User: How can an antibody grip a site rich in glycines and other small residues, with scattered charges and few large hydrophobic side chains? The target is a bacterial DUF2190 domain-containing protein.

Target: MGPTTGCLEKSVKCTAAIATAFLIAKFGADDDTLSQATAATEPLIGIFQHTTSAAGEEIRVALDGISKVKLGGTVTRGDRLTSDANGKAVAIGAVAGTNYNSIGTALASGVADDIIPVHLCPSRPQG

Starting Fv: VH: QVQLVQSGAEVKKPGASVKVSCKASGYTFTKHAIHWVRQAPGQRLEWMGWISPLNGNTKYSQKFQGRVTITRDTSASTAYMELSSLRSEDTAVYYCAGGGRKDRSDYALDYWGQGTLVTVSS VL: DIQMTQSPSTLSASVGDRVTITCRASQSINIALAWYQQKPGKAPKLLIYDASSLQSGVPSRFSGSGSGTEFTLTISSLQPDDFATYYCQQSSDAPYTFGQGTKVEIK

A model of the two together, with the target as the first chain:
Amino acid sequence: MGPTTGCLEKSVKCTAAIATAFLIAKFGADDDTLSQATAATEPLIGIFQHTTSAAGEEIRVALDGISKVKLGGTVTRGDRLTSDANGKAVAIGAVAGTNYNSIGTALASGVADDIIPVHLCPSRPQG
Amino acid sequence: QVQLVQSGAEVKKPGASVKVSCKASGYTFTKHAIHWVRQAPGQRLEWMGWISPLNGNTKYSQKFQGRVTITRDTSASTAYMELSSLRSEDTAVYYCAGGGRKDRSDYALDYWGQGTLVTVSS
Amino acid sequence: DIQMTQSPSTLSASVGDRVTITCRASQSINIALAWYQQKPGKAPKLLIYDASSLQSGVPSRFSGSGSGTEFTLTISSLQPDDFATYYCQQSSDAPYTFGQGTKVEIK
């Protein structure tokens, strides 16, 4: 039941309910847990594939390949993406003195709350 | 020097429509959503909707769905909000607002227009 | 819709006082919360975004904290310029609702 060929997914425990599908994941405080990302500076690792209703539930996370992601702002195809406060994807700005972790590259344009394909390529743009 | 400059105050009768403009300058118009927020006298701020100037996509508060239309003219760097079937309770100051930094989401509103008073009276 | 409830509705304080305003969401919004200051006849001014991040040009006496459903705006030493109405706004889900406001008045 996985996505396209070449996508790596893993089941992990969430640290809190994940209310919306396709939010960006970061490492949780405990081993084997992931949390919804809340900032561009966090260690972004993948994209949650569905929802959960309580902490400790299993959730599938896409770690590479092409996944859908929910947007938090206006994105143009080809933009490098990072997380906003809601775990939604936003374009990385090249503002001096600011470090952002990237989750990957937008494969389509969209606006806040749209779901678009992203090529997962986690990296720190300044490094 | 991001600026959002709105059209002037309007007086309308119940049942009419009003169209308020919001001209943006000091940034690339297509990069950030324009929000519309209103405030009736003595009341809280009320989010009405937004538009992405890039593709014209909109999202509206359910309260205004069917009565509000948000549009843009990219060549004029201008967004518009039209509210139809006006009622006395639509008397309010109407603001356009947006974020100016690419590295933040479109939700935090750093720049606001000066506001447009729309008065609906019989 | 996510309801945002501020307390208190009105607060009387003197210059130099520490002022605390709270904002409660009807469901978790993580840190998707902004604080605005509004003076009569003026557009709101962004103070804090993402619950605790200080907007450029805002004095450091303003700070924000909280996550989930409970949030606080603190003014560490109230100044004459700080008498205004303060609003929180959530940005987790549309409609992006505001609290009812807290008016900070001179005692």

Advisor: Backbone atoms, small nonpolar patches and charges are all possible handholds. All structures and binding effects here are computed, not measured. Numbering is sequential along each chain; HC and LC mark the antibody's heavy and light chains, and unmarked residues are the target's.

User: Take HC R101N, LC I31V and LC D50N. HC Arg101 has no stable partner, LC Ile31 touches Thr38 and Ala85, and LC Asp50 touches Ala85.

Advisor: This variant is predicted to improve binding greatly and becomes the parent sequence. Those contacts persist, while HC Leu54 gains Val111. The contacts don't readily explain so large a gain.

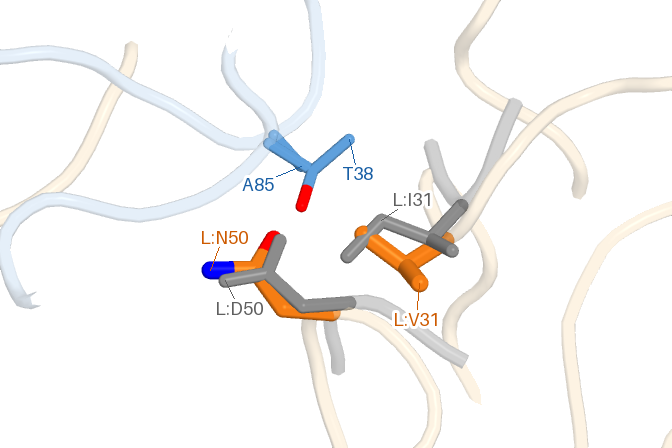
LC I31V and D50N near Thr38 and Ala85, with old side chains gray, new ones orange and target residues blue. In every panel, a dashed line is a polar contact in that particular model; a bond that most other predictions lack is treated as absent in the text.

User: What about HC K31N, N57K and K102R with LC N50D? HC Lys31's backbone hydrogen-bonds to Thr74, HC Asn57 bonds to Asp114, HC Lys102 grazes Gly93, and LC Asn50 touches Ala85.

Advisor: The modelled interaction gets stronger, making this the parent sequence. HC Lys57 lies against Val111 and forms a salt bridge with Asp114, HC Arg102 pairs with Asp79, and HC Asp103 gains Tyr100. Matching the target's carboxylates probably helps, though no mutation is isolated.

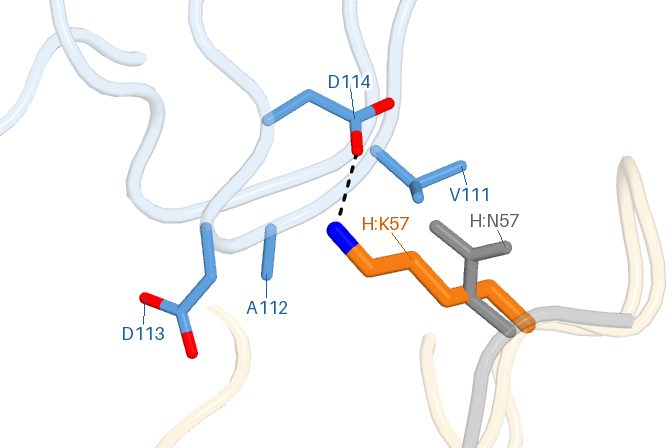
HC N57K beside Val111 and Asp114.

User: And HC N31I with LC V31A, D50N and S92D? In order, the old residues bond to Thr74, touch Thr38 and Ala85, touch Ala85, and graze Asn86.

Advisor: The calculation strongly disfavors it. LC Asp92's backbone bonds to Lys88, but the Thr74 bond goes, and LC Ala31 seems too short for its patch. Losing the Asp79 salt bridge may add to the cost.

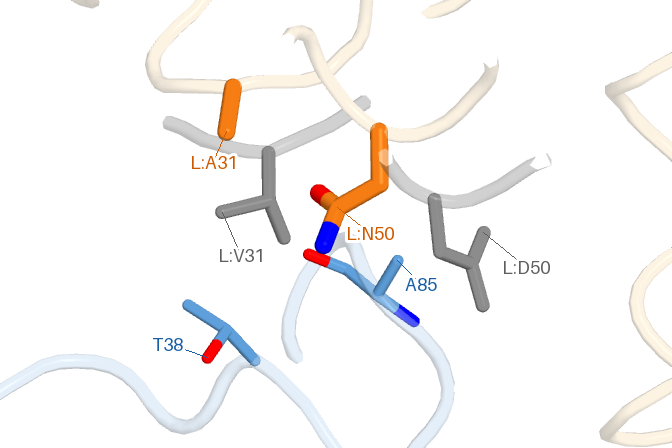
LC V31A and D50N near Thr38 and Ala85.

User: Consider HC N31D, S105T and Y107W with LC A32Y. HC Asn31 bonds to Thr74, and HC Ser105 touches Gly72 and Asp84. HC Tyr107 rests on Gly72 and hydrogen-bonds to Lys88 and Asp113, while LC Ala32 brushes Ala85 and Asn86.

Advisor: By the model, it is far less likely to bind. No reliable complex emerges; perhaps the larger side chains crowd the surface.

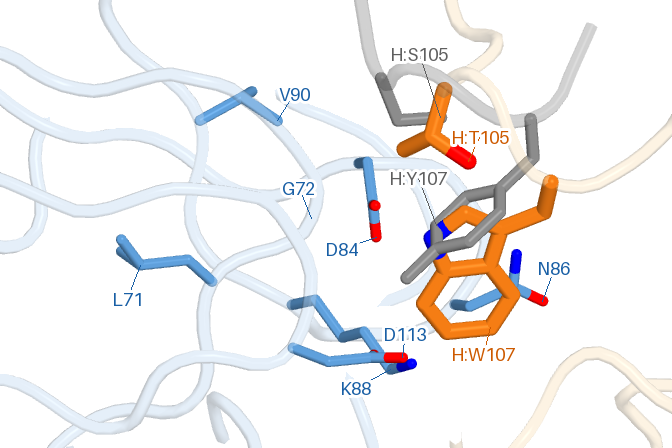
HC Y107W and S105T near Gly72, Asp84, Lys88 and Asp113.

User: How do HC L54R, R102Y and Y107E fare? These positions meet Val111, Asp79 and the Gly72/Lys88/Asp113 cluster, respectively.

Advisor: They are predicted to impair binding severely, leaving placement uncertain. Removing a salt bridge and putting glutamate near Asp113 are plausible causes.

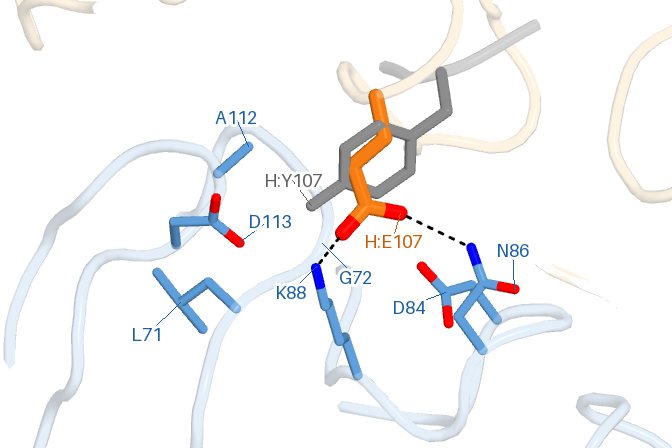
HC Y107E near Lys88 and Asp113.

User: What of HC S52R, S105W and D106G? HC Ser52 touches Val111, HC Ser105 touches Gly72 and Asp84, and HC Asp106 bonds backbone to backbone with Gly72.

Advisor: The modelled interaction gets much weaker, with no dependable structure. Bulky replacements may not fit the serine sites, and glycine may loosen the loop.

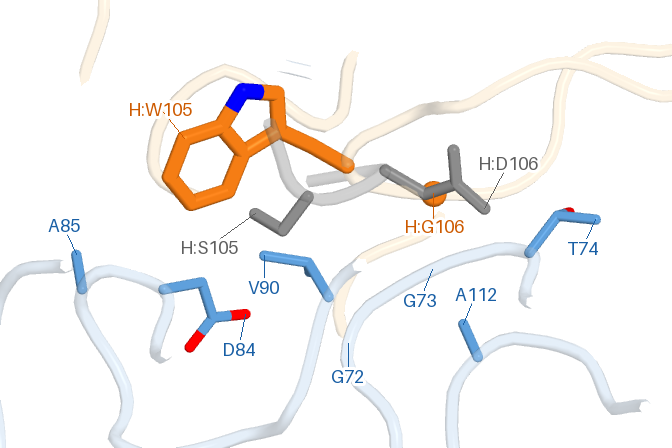
HC S105W and D106G near Gly72, Gly73 and Asp84.

User: Take HC D103G and S105T with LC D50Y and S91P. HC Asp103 meets Gly93 and Tyr100, HC Ser105 meets Gly72 and Asp84, LC Asp50 touches Ala85, and LC Ser91's backbone bonds to Asn86.

Advisor: This is heavily disfavored by the calculation. The geometry is unresolved, but glycine and proline could disturb both contacting loops.

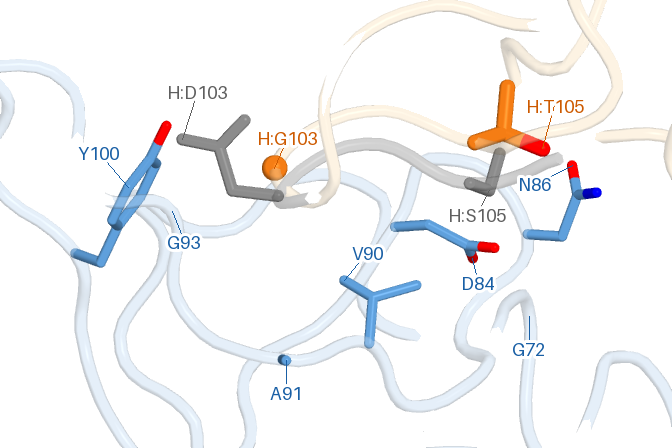
HC D103G and S105T near Gly72, Gly93 and Tyr100.

User: And HC D103L and Y107H with LC Y96S? HC Asp103 bonds to Tyr100, HC Tyr107 to Lys88 and Asp113, and LC Tyr96 skims Asp113.

Advisor: It is less likely to bind, by the model. HC Leu103 contacts Ala40 and Tyr100, while HC His107 only brushes Asp84 through Asn86. Nonpolar contact apparently cannot repay the lost hydrogen bonds.

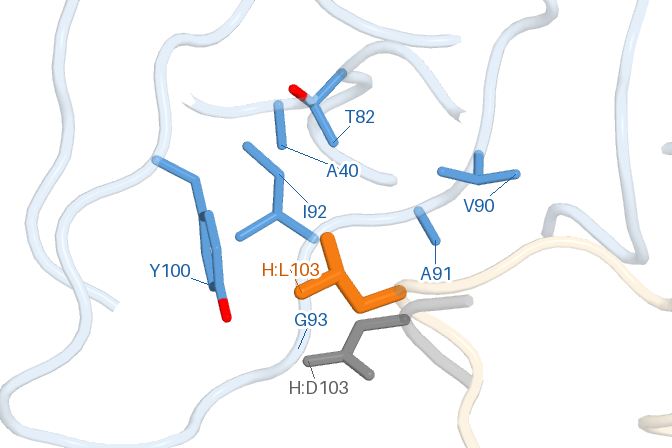
HC D103L near Ala40 and Tyr100.

User: Consider HC L54E, R102Q and Y107W with LC S92K. The old residues meet Val111, Asp79, the Lys88 cluster and, faintly, Asn86.

Advisor: The set is predicted to impair binding sharply, without a trustworthy arrangement. Glutamine cannot form a salt bridge and tryptophan lacks tyrosine's hydroxyl; either could matter.

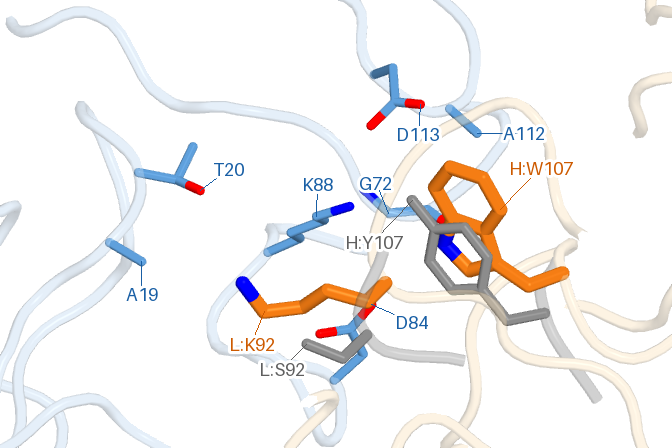
HC Y107W and LC S92K near Lys88 and Asp113.

User: What about HC N31R, K59L and Y107S with LC V31A? The originals, in order, bond to Thr74, pair with Asp113, engage the Lys88 cluster, and touch Thr38 and Ala85.

Advisor: The modelled interaction gets weaker. HC Arg31 bonds to Thr76 and HC Arg102 gains Ile92 and Gly93, but HC Leu59 and HC Ser107 lose steady contact. Releasing Asp113 and Lys88 probably outweighs those gains.

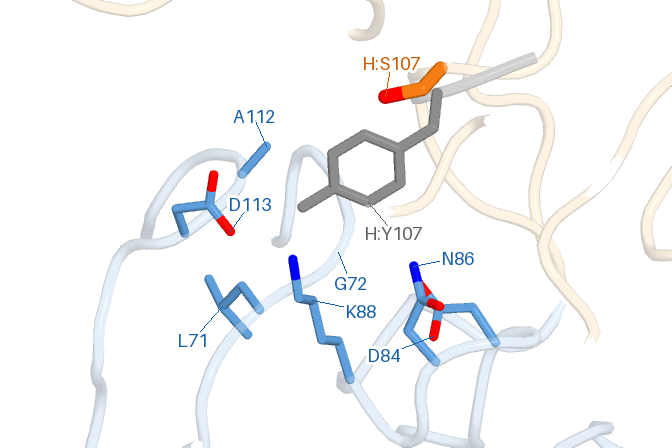
HC Y107S near Gly72, Lys88 and Asp113.

User: And HC K57Y and R102Q with LC Y96L? HC Lys57 pairs with Asp114, HC Arg102 with Asp79, and LC Tyr96 grazes Asp113.

Advisor: The calculation strongly disfavors this variant and finds no convincing fit, plausibly because both aspartates lose their positive partners.

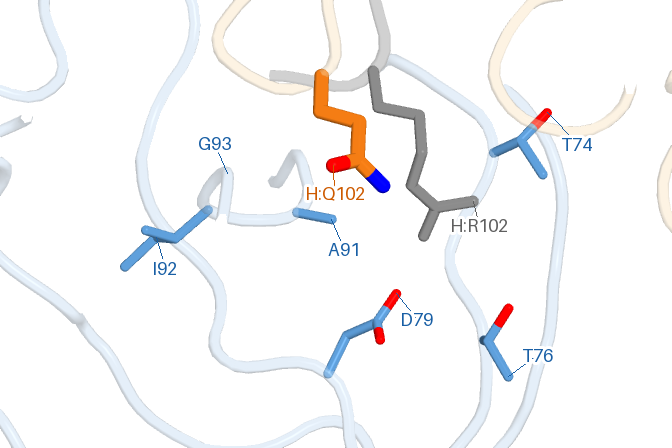
HC R102Q near Asp79.

User: Take HC S52A with LC S53N and S91Y. HC Ser52 touches Val111, LC Ser53 has no regular partner, and LC Ser91's backbone bonds to Asn86.

Advisor: It is favored by the calculation and becomes the parent sequence. HC Ala52 and LC Tyr91 keep those contacts, LC Asn53 remains unengaged, and HC Lys57 gains a bond to Ala112's backbone. Alanine may suit nonpolar Val111 better, though its contribution is not isolated.

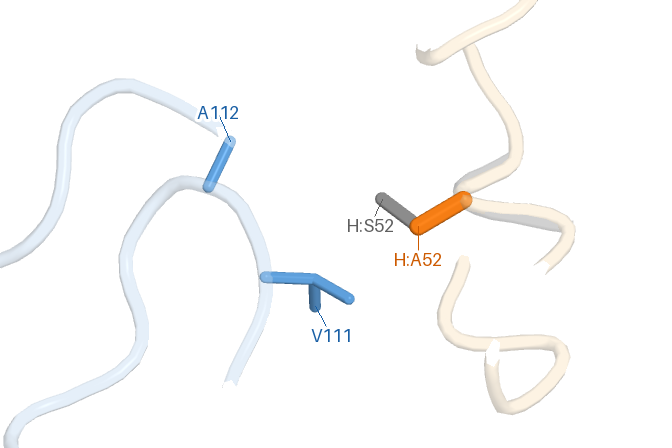
HC S52A beside Val111 and Ala112.

User: How about HC A52T and N55R with LC D50Y? Both HC positions touch Val111, and LC Asp50 touches Ala85.

Advisor: By the model, binding is much less likely. No clear complex forms; all three replacements are larger, suggesting crowding.

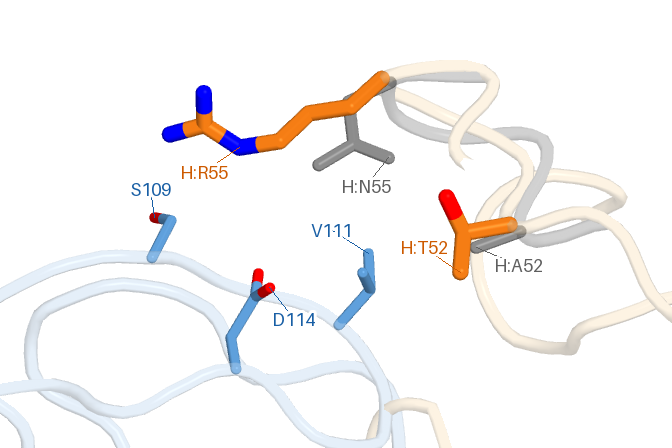
HC N55R and A52T near Val111 and Asp114, laid onto the parent sequence's pose.

User: Consider HC N31K and A52S with LC V31I and Y91D. The originals, in order, bond to Thr74, touch Val111, touch Thr38 and Ala85, and bond to Asn86.

Advisor: The modelled interaction gets far weaker. The first three positions keep their contacts, but LC Asp91 merely grazes Asn86, and the Ala112 bond and Asp79 salt bridge disappear. These polar losses probably contribute.

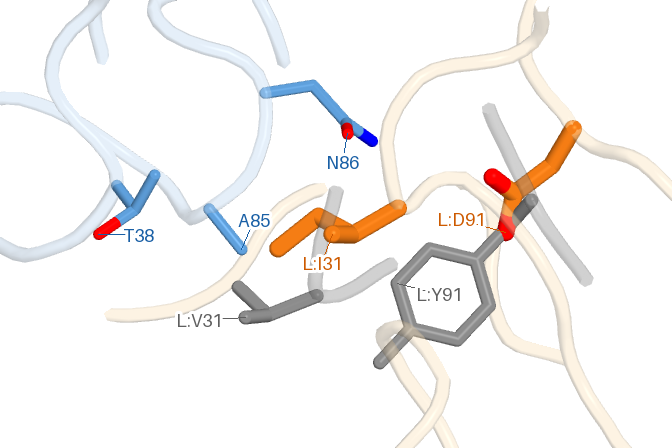
LC V31I and Y91D near Thr38, Ala85 and Asn86.

User: Which design comes out best, and what does this target want?

Advisor: The best carries HC K31N, S52A, N57K, R101N and K102R with LC I31V, S53N and S91Y. It is predicted to bind far better than the start, with a confidently modelled interface.

Final Fv: VH: QVQLVQSGAEVKKPGASVKVSCKASGYTFTNHAIHWVRQAPGQRLEWMGWIAPLNGKTKYSQKFQGRVTITRDTSASTAYMELSSLRSEDTAVYYCAGGGNRDRSDYALDYWGQGTLVTVSS VL: DIQMTQSPSTLSASVGDRVTITCRASQSINVALAWYQQKPGKAPKLLIYDASNLQSGVPSRFSGSGSGTEFTLTISSLQPDDFATYYCQQYSDAPYTFGQGTKVEIK

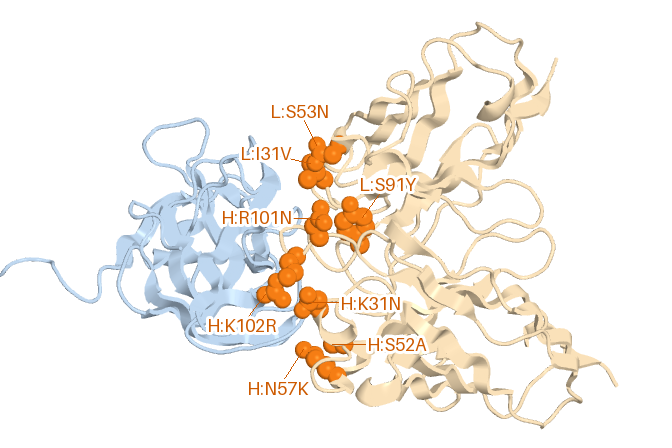
The final complex, with the target pale blue, the binder pale orange and mutated side chains as orange spheres.

The predictions favor positive side chains facing the target's aspartates: HC Lys57 at Asp114, HC Lys59 at Asp113 and HC Arg102 at Asp79. They favor HC Tyr107 linking Lys88 and Asp113, HC Asp103 bonding to Tyr100, and backbone hydrogen bonds from HC Asn31, HC Asp106 and LC Tyr91. Close packing comes from compact HC Ala52, HC Ser105 and LC Val31, alongside HC Trp50 and HC Leu54.

They disfavor variants that remove those charges, replace HC Tyr107, add bulk at HC 52 or 105, or shrink LC Val31. Because the mutations come in groups, each single-position preference remains an inference.